The target was a MarR family transcriptional regulator from Bacilli.

Target sequence: MEHLYETNSSLHTHIVMMKAWRTVESNLGKIVKSNGLTMTQFGVLDVLYAKGPLRICELIQSMLATSGNMTVVLKNMEKQGLIYKETSATDKRATIIGMTEKGKQLFQEILPQHHQEIEEVYRLLSKEQKALLISLLKTFKQVHTEEKQCQENQF

Starting minibinder sequence: GKEEQVEEVLEELEKSEDADFLLRVLYHMVDRIVPGDHSEEMEELWEIMDEAAEDGDAKGFKKALLEIDDKYLERIIKPFEIFLKIWNEVDD

This is the structural model for those sequences.
Amino acid sequence: MEHLYETNSSLHTHIVMMKAWRTVESNLGKIVKSNGLTMTQFGVLDVLYAKGPLRICELIQSMLATSGNMTVVLKNMEKQGLIYKETSATDKRATIIGMTEKGKQLFQEILPQHHQEIEEVYRLLSKEQKALLISLLKTFKQVHTEEKQCQENQF
Amino acid sequence: GKEEQVEEVLEELEKSEDADFLLRVLYHMVDRIVPGDHSEEMEELWEIMDEAAEDGDAKGFKKALLEIDDKYLERIIKPFEIFLKIWNEVDD
Repeated sequence: MEHLYETNSSLHTHIVMMKAWRTVESNLGKIVKSNGLTMTQFGVLDVLYAKGPLRICELIQSMLATSGNMTVVLKNMEKQGLIYKETSATDKRATIIGMTEKGKQLFQEILPQHHQEIEEVYRLLSKEQKALLISLLKTFKQVHTEEKQCQENQF
Repeated sequence: GKEEQVEEVLEELEKSEDADFLLRVLYHMVDRIVPGDHSEEMEELWEIMDEAAEDGDAKGFKKALLEIDDKYLERIIKPFEIFLKIWNEVDD
């Protein structure tokens, strides 16, 4: 009870990372939310803007969202007229997600202001501190993952 | 019982300034543990929980969470309670 974690342990590091991300996230969402979007919805638009239309599983692989969460997110975005869905020409069981013109225009309007939000948060770190942080975080690319294959039946 | 444990945990979140974040962690645990199905009822529960988490609405989340089969709920709420205790103790 009194020893729930050890200083500088893996658990301590993990919780501090979560708290740090919570703080960063809460300061990066103001412009996006003021335009009627969740950060996840903005993330969908960001991926689609960069990569064009994608199968749902490819979209999920490009984001950090879970499969269950994405079903709800995409349903709401279609209802808002921000994305469209269509059946894949190459795999009739696959659904392709793309941006509408409304979604594209909204994303392009938000993006520069969102980049400014990012700059304001990360100004707390020097260029050298950012480089060190990036280096440390890249170590996690060595962690094995098993999420390389698309599975459309999760939707 | 399980309802009482769920109530205690969610009341703690209702008071938290991190309610929206912590409910998203709980939502992720639900999504990983509870098998998906094609029913509209289950999709509505996921939608309710997702919206409640976004809003930091622990009461709304609780109502949907209690509709989940007890066998899954047991696997979710105890680990989340332990996580929450550690979260509250780590100095940031």

All structures and binding effects described here were computed, so each is a prediction rather than a measurement.

The first trial made the change W87F in binder helix 5, where the tryptophan rested against target M18 and K19 and formed a backbone hydrogen bond to K19. The change was expected to reduce affinity sharply. The binder could no longer be placed on the target with confidence, suggesting that the smaller phenyl ring could not stand in for the indole.

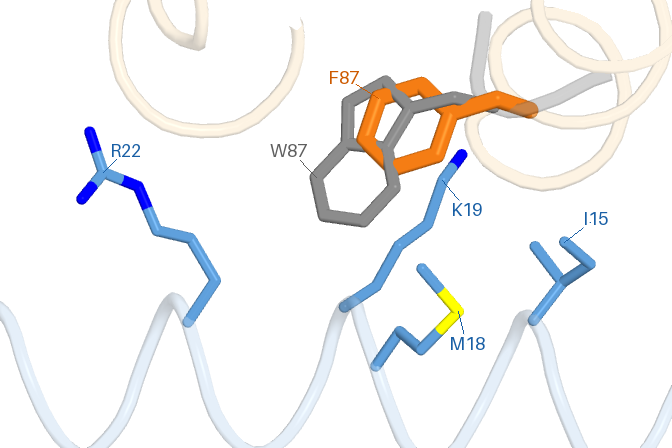
Binder W87F near target I15, M18, K19 and R22, with the old side chain gray, the new one orange and target residues blue. In every panel, a dashed line is a polar contact in that particular model; only those that persist from model to model count as bonds in the text.

D91P altered a residue in the binder's C-terminal loop that had no consistent target contact. It came out ahead in the prediction and became the baseline, the design on which further changes were made. The proline only grazed target Y5 and K19, so it may have helped by stiffening the loop.

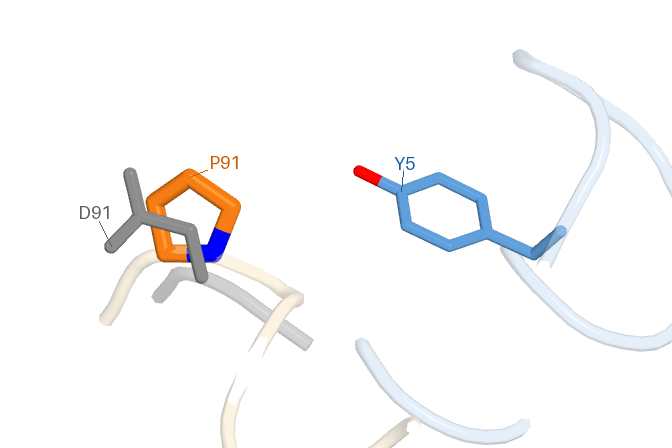
Binder D91P with target Y5.

Trial 3 paired K85W with V90I. Binder K85 had brushed target L4, while V90 lay against target Y5 and I15 and made a backbone hydrogen bond to K19. This variant was expected to be a much weaker binder. No reliable bound arrangement emerged; added bulk may have been responsible, but neither change was tested alone.

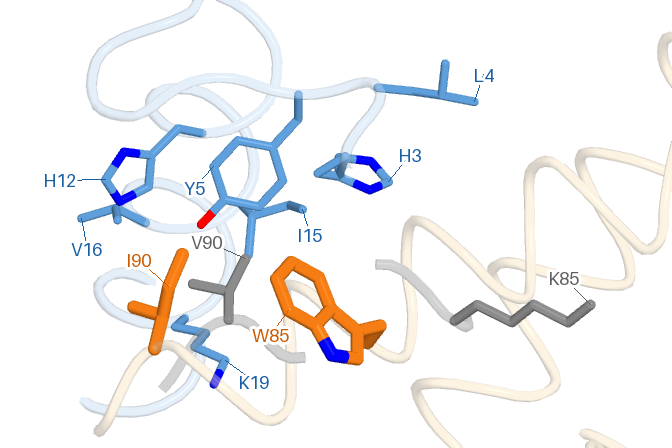
Binder K85W and V90I with target residues including L4, Y5, I15 and K19.

W87E returned to the binder tryptophan lying on target M18 and K19. Glutamate was predicted to diminish binding greatly, and the baseline stood. Again the complex could not be modeled confidently. A possible charge pairing with K19 apparently could not replace a broad aromatic surface.

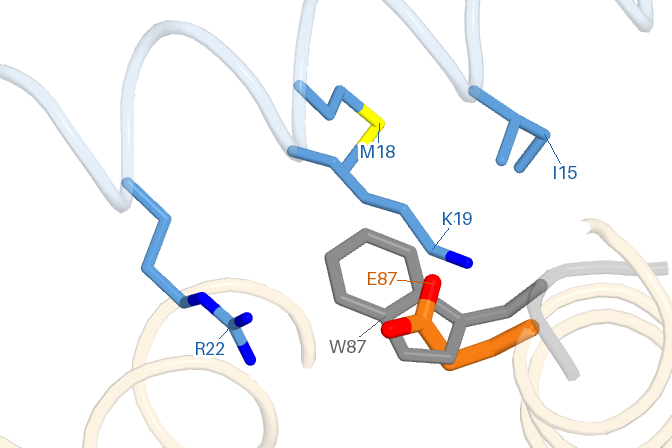
Binder W87E with target I15, M18, K19 and R22.

In binder helix 2, V25F enlarged a side chain that just reached target M18. Predicted binding was essentially unchanged, and valine stayed. The phenylalanine packed against M18, while binder D31 gained a hydrogen bond to target T66 and W87 met target R22. These added contacts brought no clear benefit.

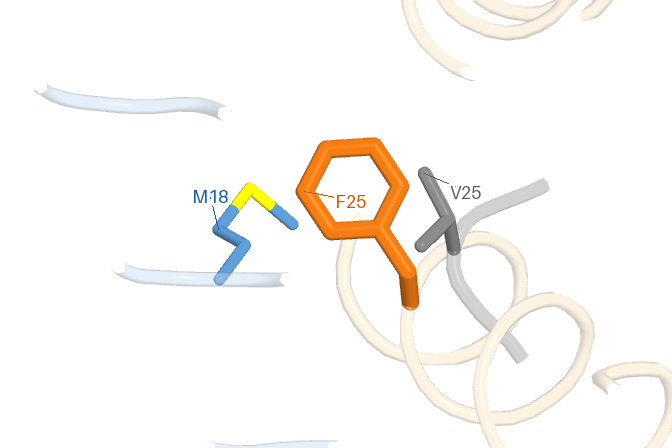
Binder V25F with target M18.

Trial 6 combined D18G, I86M and V90E. Binder D18 had formed a salt bridge with target R22, I86 had contacted target L4, L11 and I15, and V90 had engaged target Y5, I15 and K19. The set came out behind in the prediction. M86 additionally reached Y5, and E90 hydrogen-bonded to target Y5 and H12, but binder E89 lost Y5. G18 scarcely touched R22, which paired with binder E17 instead. Losing the aspartate or putting a charge among nonpolar residues may have outweighed the gains.

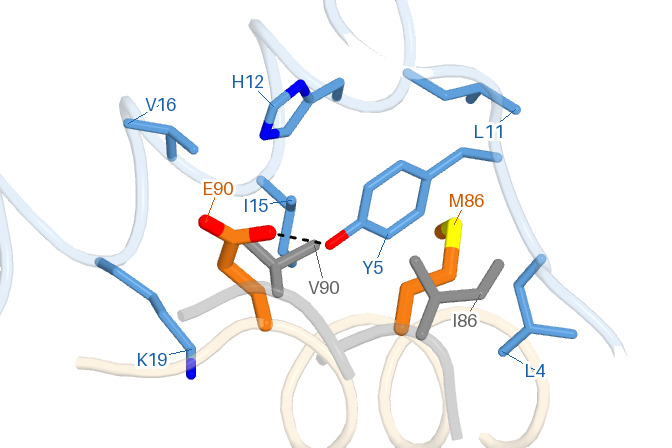
Binder I86M and V90E with target residues including L4, Y5, H12 and I15.

D50F replaced an aspartate in binder helix 3 that had no lasting contact with the target. It was expected to enhance affinity and was carried forward. The ring settled against target N69, V72 and V73, probably helping by covering the two nonpolar valines. Elsewhere, binder W87 gained contact with target R22, and binder F21 lost target M18.

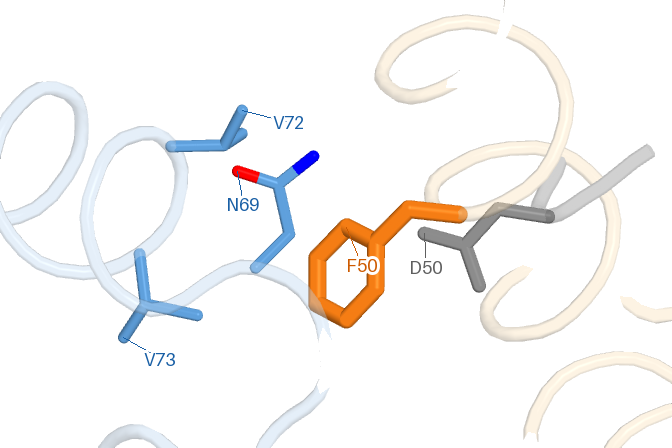
Binder D50F with target N69, V72 and V73.

Next came W46E with I86L. Binder W46 had only skimmed target N69, while I86 sat against target L4, L11 and I15. Together they were predicted to boost binding, and both entered the baseline. E46 made no steady contact, whereas L86 kept the isoleucine's partners and added target Y5. A better-fitting leucine or removal of a little-used tryptophan could explain the gain.

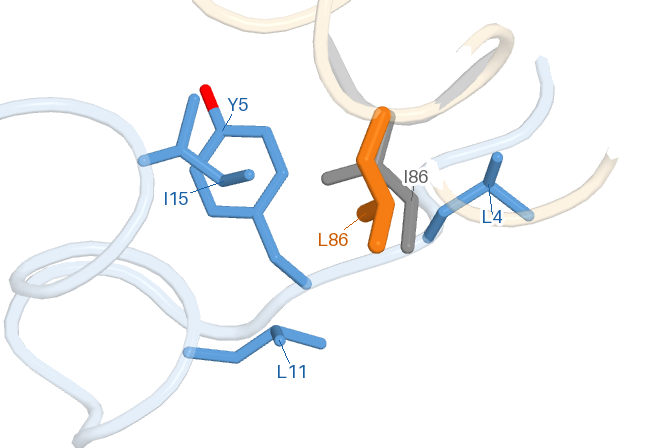
Binder I86L with target L4, Y5, L11 and I15.

F21V shortened a side chain in binder helix 2 that leaned on target R22. It came out far behind the baseline in the prediction. Valine still touched R22, but binder V25 lost target M18 and binder Y27 lost target G68, while binder E47 gained a salt bridge to target K75. The ring may have held helix 2 in position against the target.

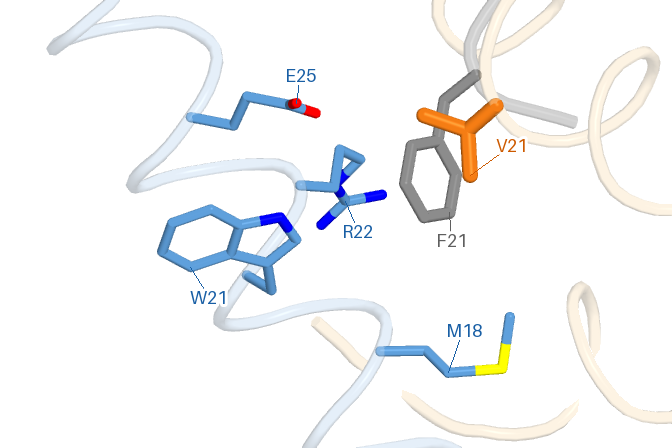
Binder F21V with target M18, W21, R22 and E25.

D18E lengthened the binder loop residue that lay against target R22 and formed a salt bridge with it. The change was expected to reduce affinity and was dropped. Glutamate kept both interactions, so the contacts did not explain the loss; a more flexible side chain may cost more to hold in place.

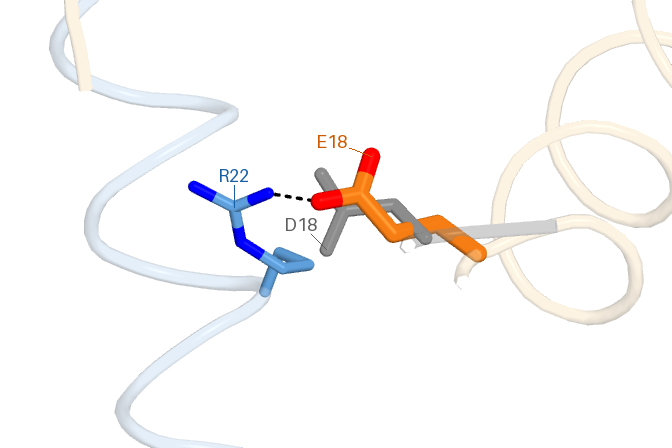
Binder D18E with target R22.

Trial 11 made V25Q, at a binder valine that by then rested on target M18. The prediction put it level with the baseline, which was retained. Glutamine also lay against M18. Like V25F, this suggested a position tolerant of quite different side chains.

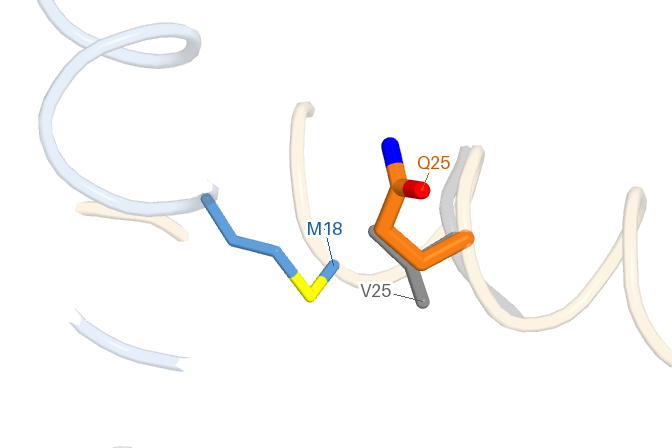
Binder V25Q with target M18.

V25Q was then combined with E46N and I82F. Of the old binder residues, only V25 steadily touched the target, at M18. The resulting design was expected to be a stronger binder and became the baseline. Q25 kept M18, N46 hydrogen-bonded to target N69, and F82 grazed target L4. Since V25Q alone had been neutral, the gain probably involved one or both of the other changes, with the new hydrogen bond a plausible contributor.

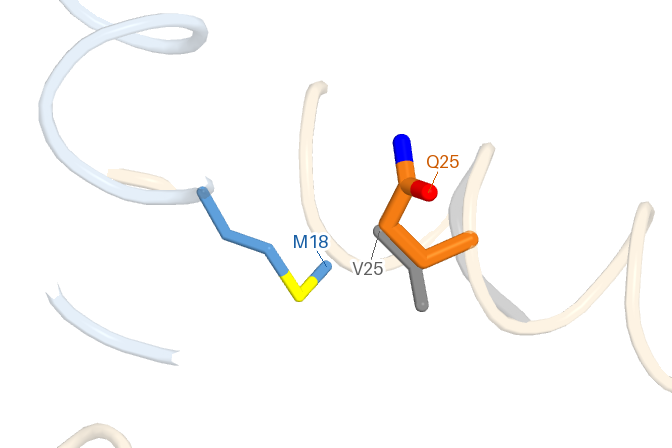
Binder V25Q, from the combined trial, with target M18.

Trial 13 joined R24K to L86W. Binder R24 had formed a salt bridge with target E25, and L86 had nestled among target L4, Y5, L11 and I15. The pair was predicted to diminish binding severely. K24 made no steady contact, and both W86 and binder E89 lost Y5. Lysine may have lacked arginine's reach, and tryptophan may have been too bulky, but their effects were not separated.

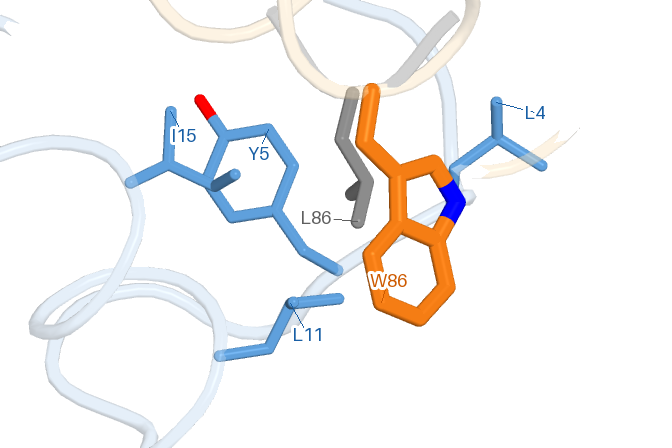
Binder L86W with target L4, Y5, L11 and I15.

F82Y, F83Y and V90I were tried together. Binder F82 had brushed target L4, F83 had covered target I15 and M18, and V90 had met target Y5, I15 and K19. This design was expected to be a weaker binder than the baseline. Y83 lost M18, although Y82 now also grazed target L11 and I90 added target H12. A hydroxyl at position 83 may have suited its nonpolar surroundings poorly. I90 was compatible with a bound model here, casting some suspicion on K85W in trial 3, though the baseline differed.

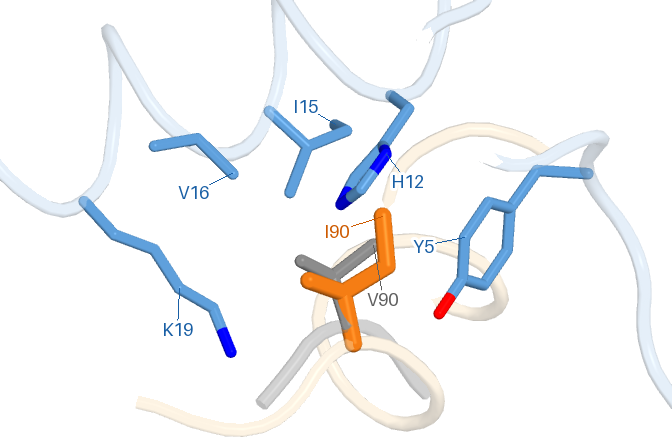
Binder V90I with target Y5, H12, I15, V16 and K19.

Trial 15 introduced Q25P, E51I and E89K. Binder Q25 had touched target M18, and E51 target V72. Binder E89 had lain against target L4 and Y5, hydrogen-bonding to H3 and the L4 backbone. In the prediction, the combination came out behind. All three positions kept their packing, but K89 lacked the hydrogen bonds. Binder R24 also came near the like-charged target K33, while binder E54 gained a hydrogen bond to target T40. The lost bonds, charge repulsion or a proline straining helix 2 could each have contributed.

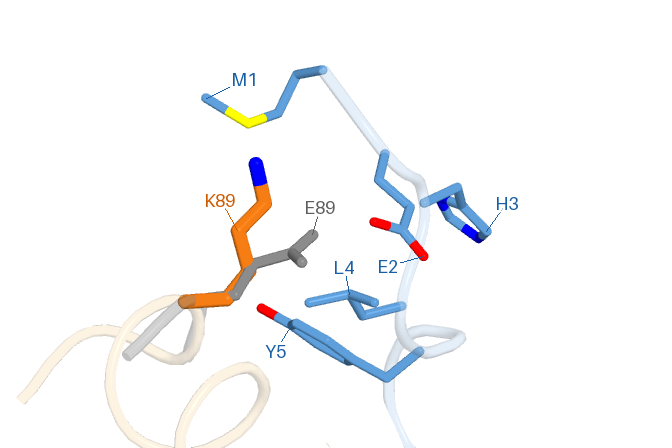
Binder E89K with target M1, E2, H3, L4 and Y5.

G60K and K85A changed a glycine in binder helix 4 with no regular target contact and a lysine that just reached target L4. They were expected to leave affinity about the same and were not kept. K60 made no steady contact and A85 still only brushed L4, consistent with both positions being peripheral.

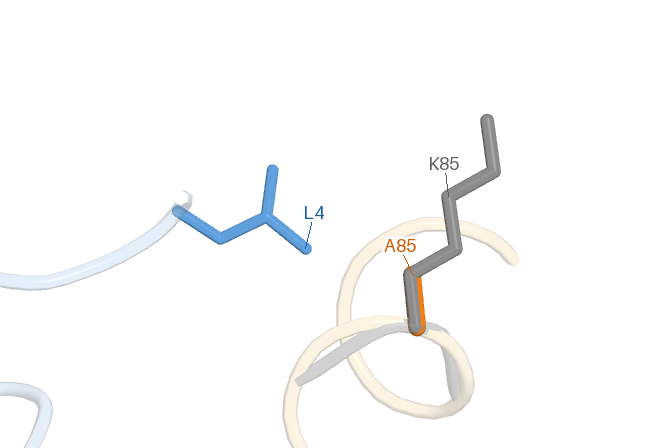
Binder K85A with target L4.

The best design overall came from trial 12. It differed from the start by V25Q, W46N, D50F, I82F, I86L and D91P, and it was expected to be a much stronger binder, with a confidently modeled interface.

Final sequence: GKEEQVEEVLEELEKSEDADFLLRQLYHMVDRIVPGDHSEEMEELNEIMFEAAEDGDAKGFKKALLEIDDKYLERIIKPFEFFLKLWNEVPD

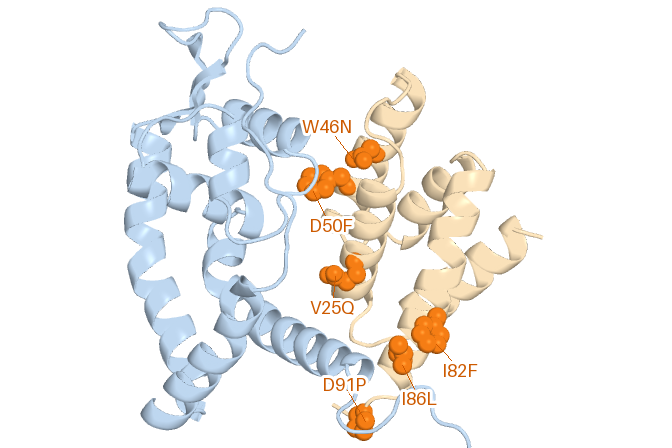
The final complex, with the target pale blue, the binder pale orange and side chains that differ from the start as orange spheres.

The predictions favored a binder that covered the target's L4, Y5, L11, I15 and M18 with well-fitted nonpolar side chains: phenylalanine at binder position 83, leucine at 86, valine at 90 and, most clearly, tryptophan at 87. Around target R22 they preferred binder F21 and the short acidic D18, with binder R24 pairing with target E25 nearby. Single changes also supported F50 over target V72 and V73, and P91 in the terminal loop. Hydrogen bonds from binder N46 to target N69, and from binder E89 to target H3 and L4, looked useful, but the evidence there, as at positions 24, 83, 86 and 90, came only from combined changes.

The predictions argued against replacing binder W87 with phenylalanine or glutamate, shrinking F21 or lengthening D18. Less certainly, they disfavored tryptophan at 85 or 86, lysine at 24 or 89, added polarity at 83 or 90, and proline at the otherwise tolerant position 25. Extra contacts alone did not reliably improve predicted binding.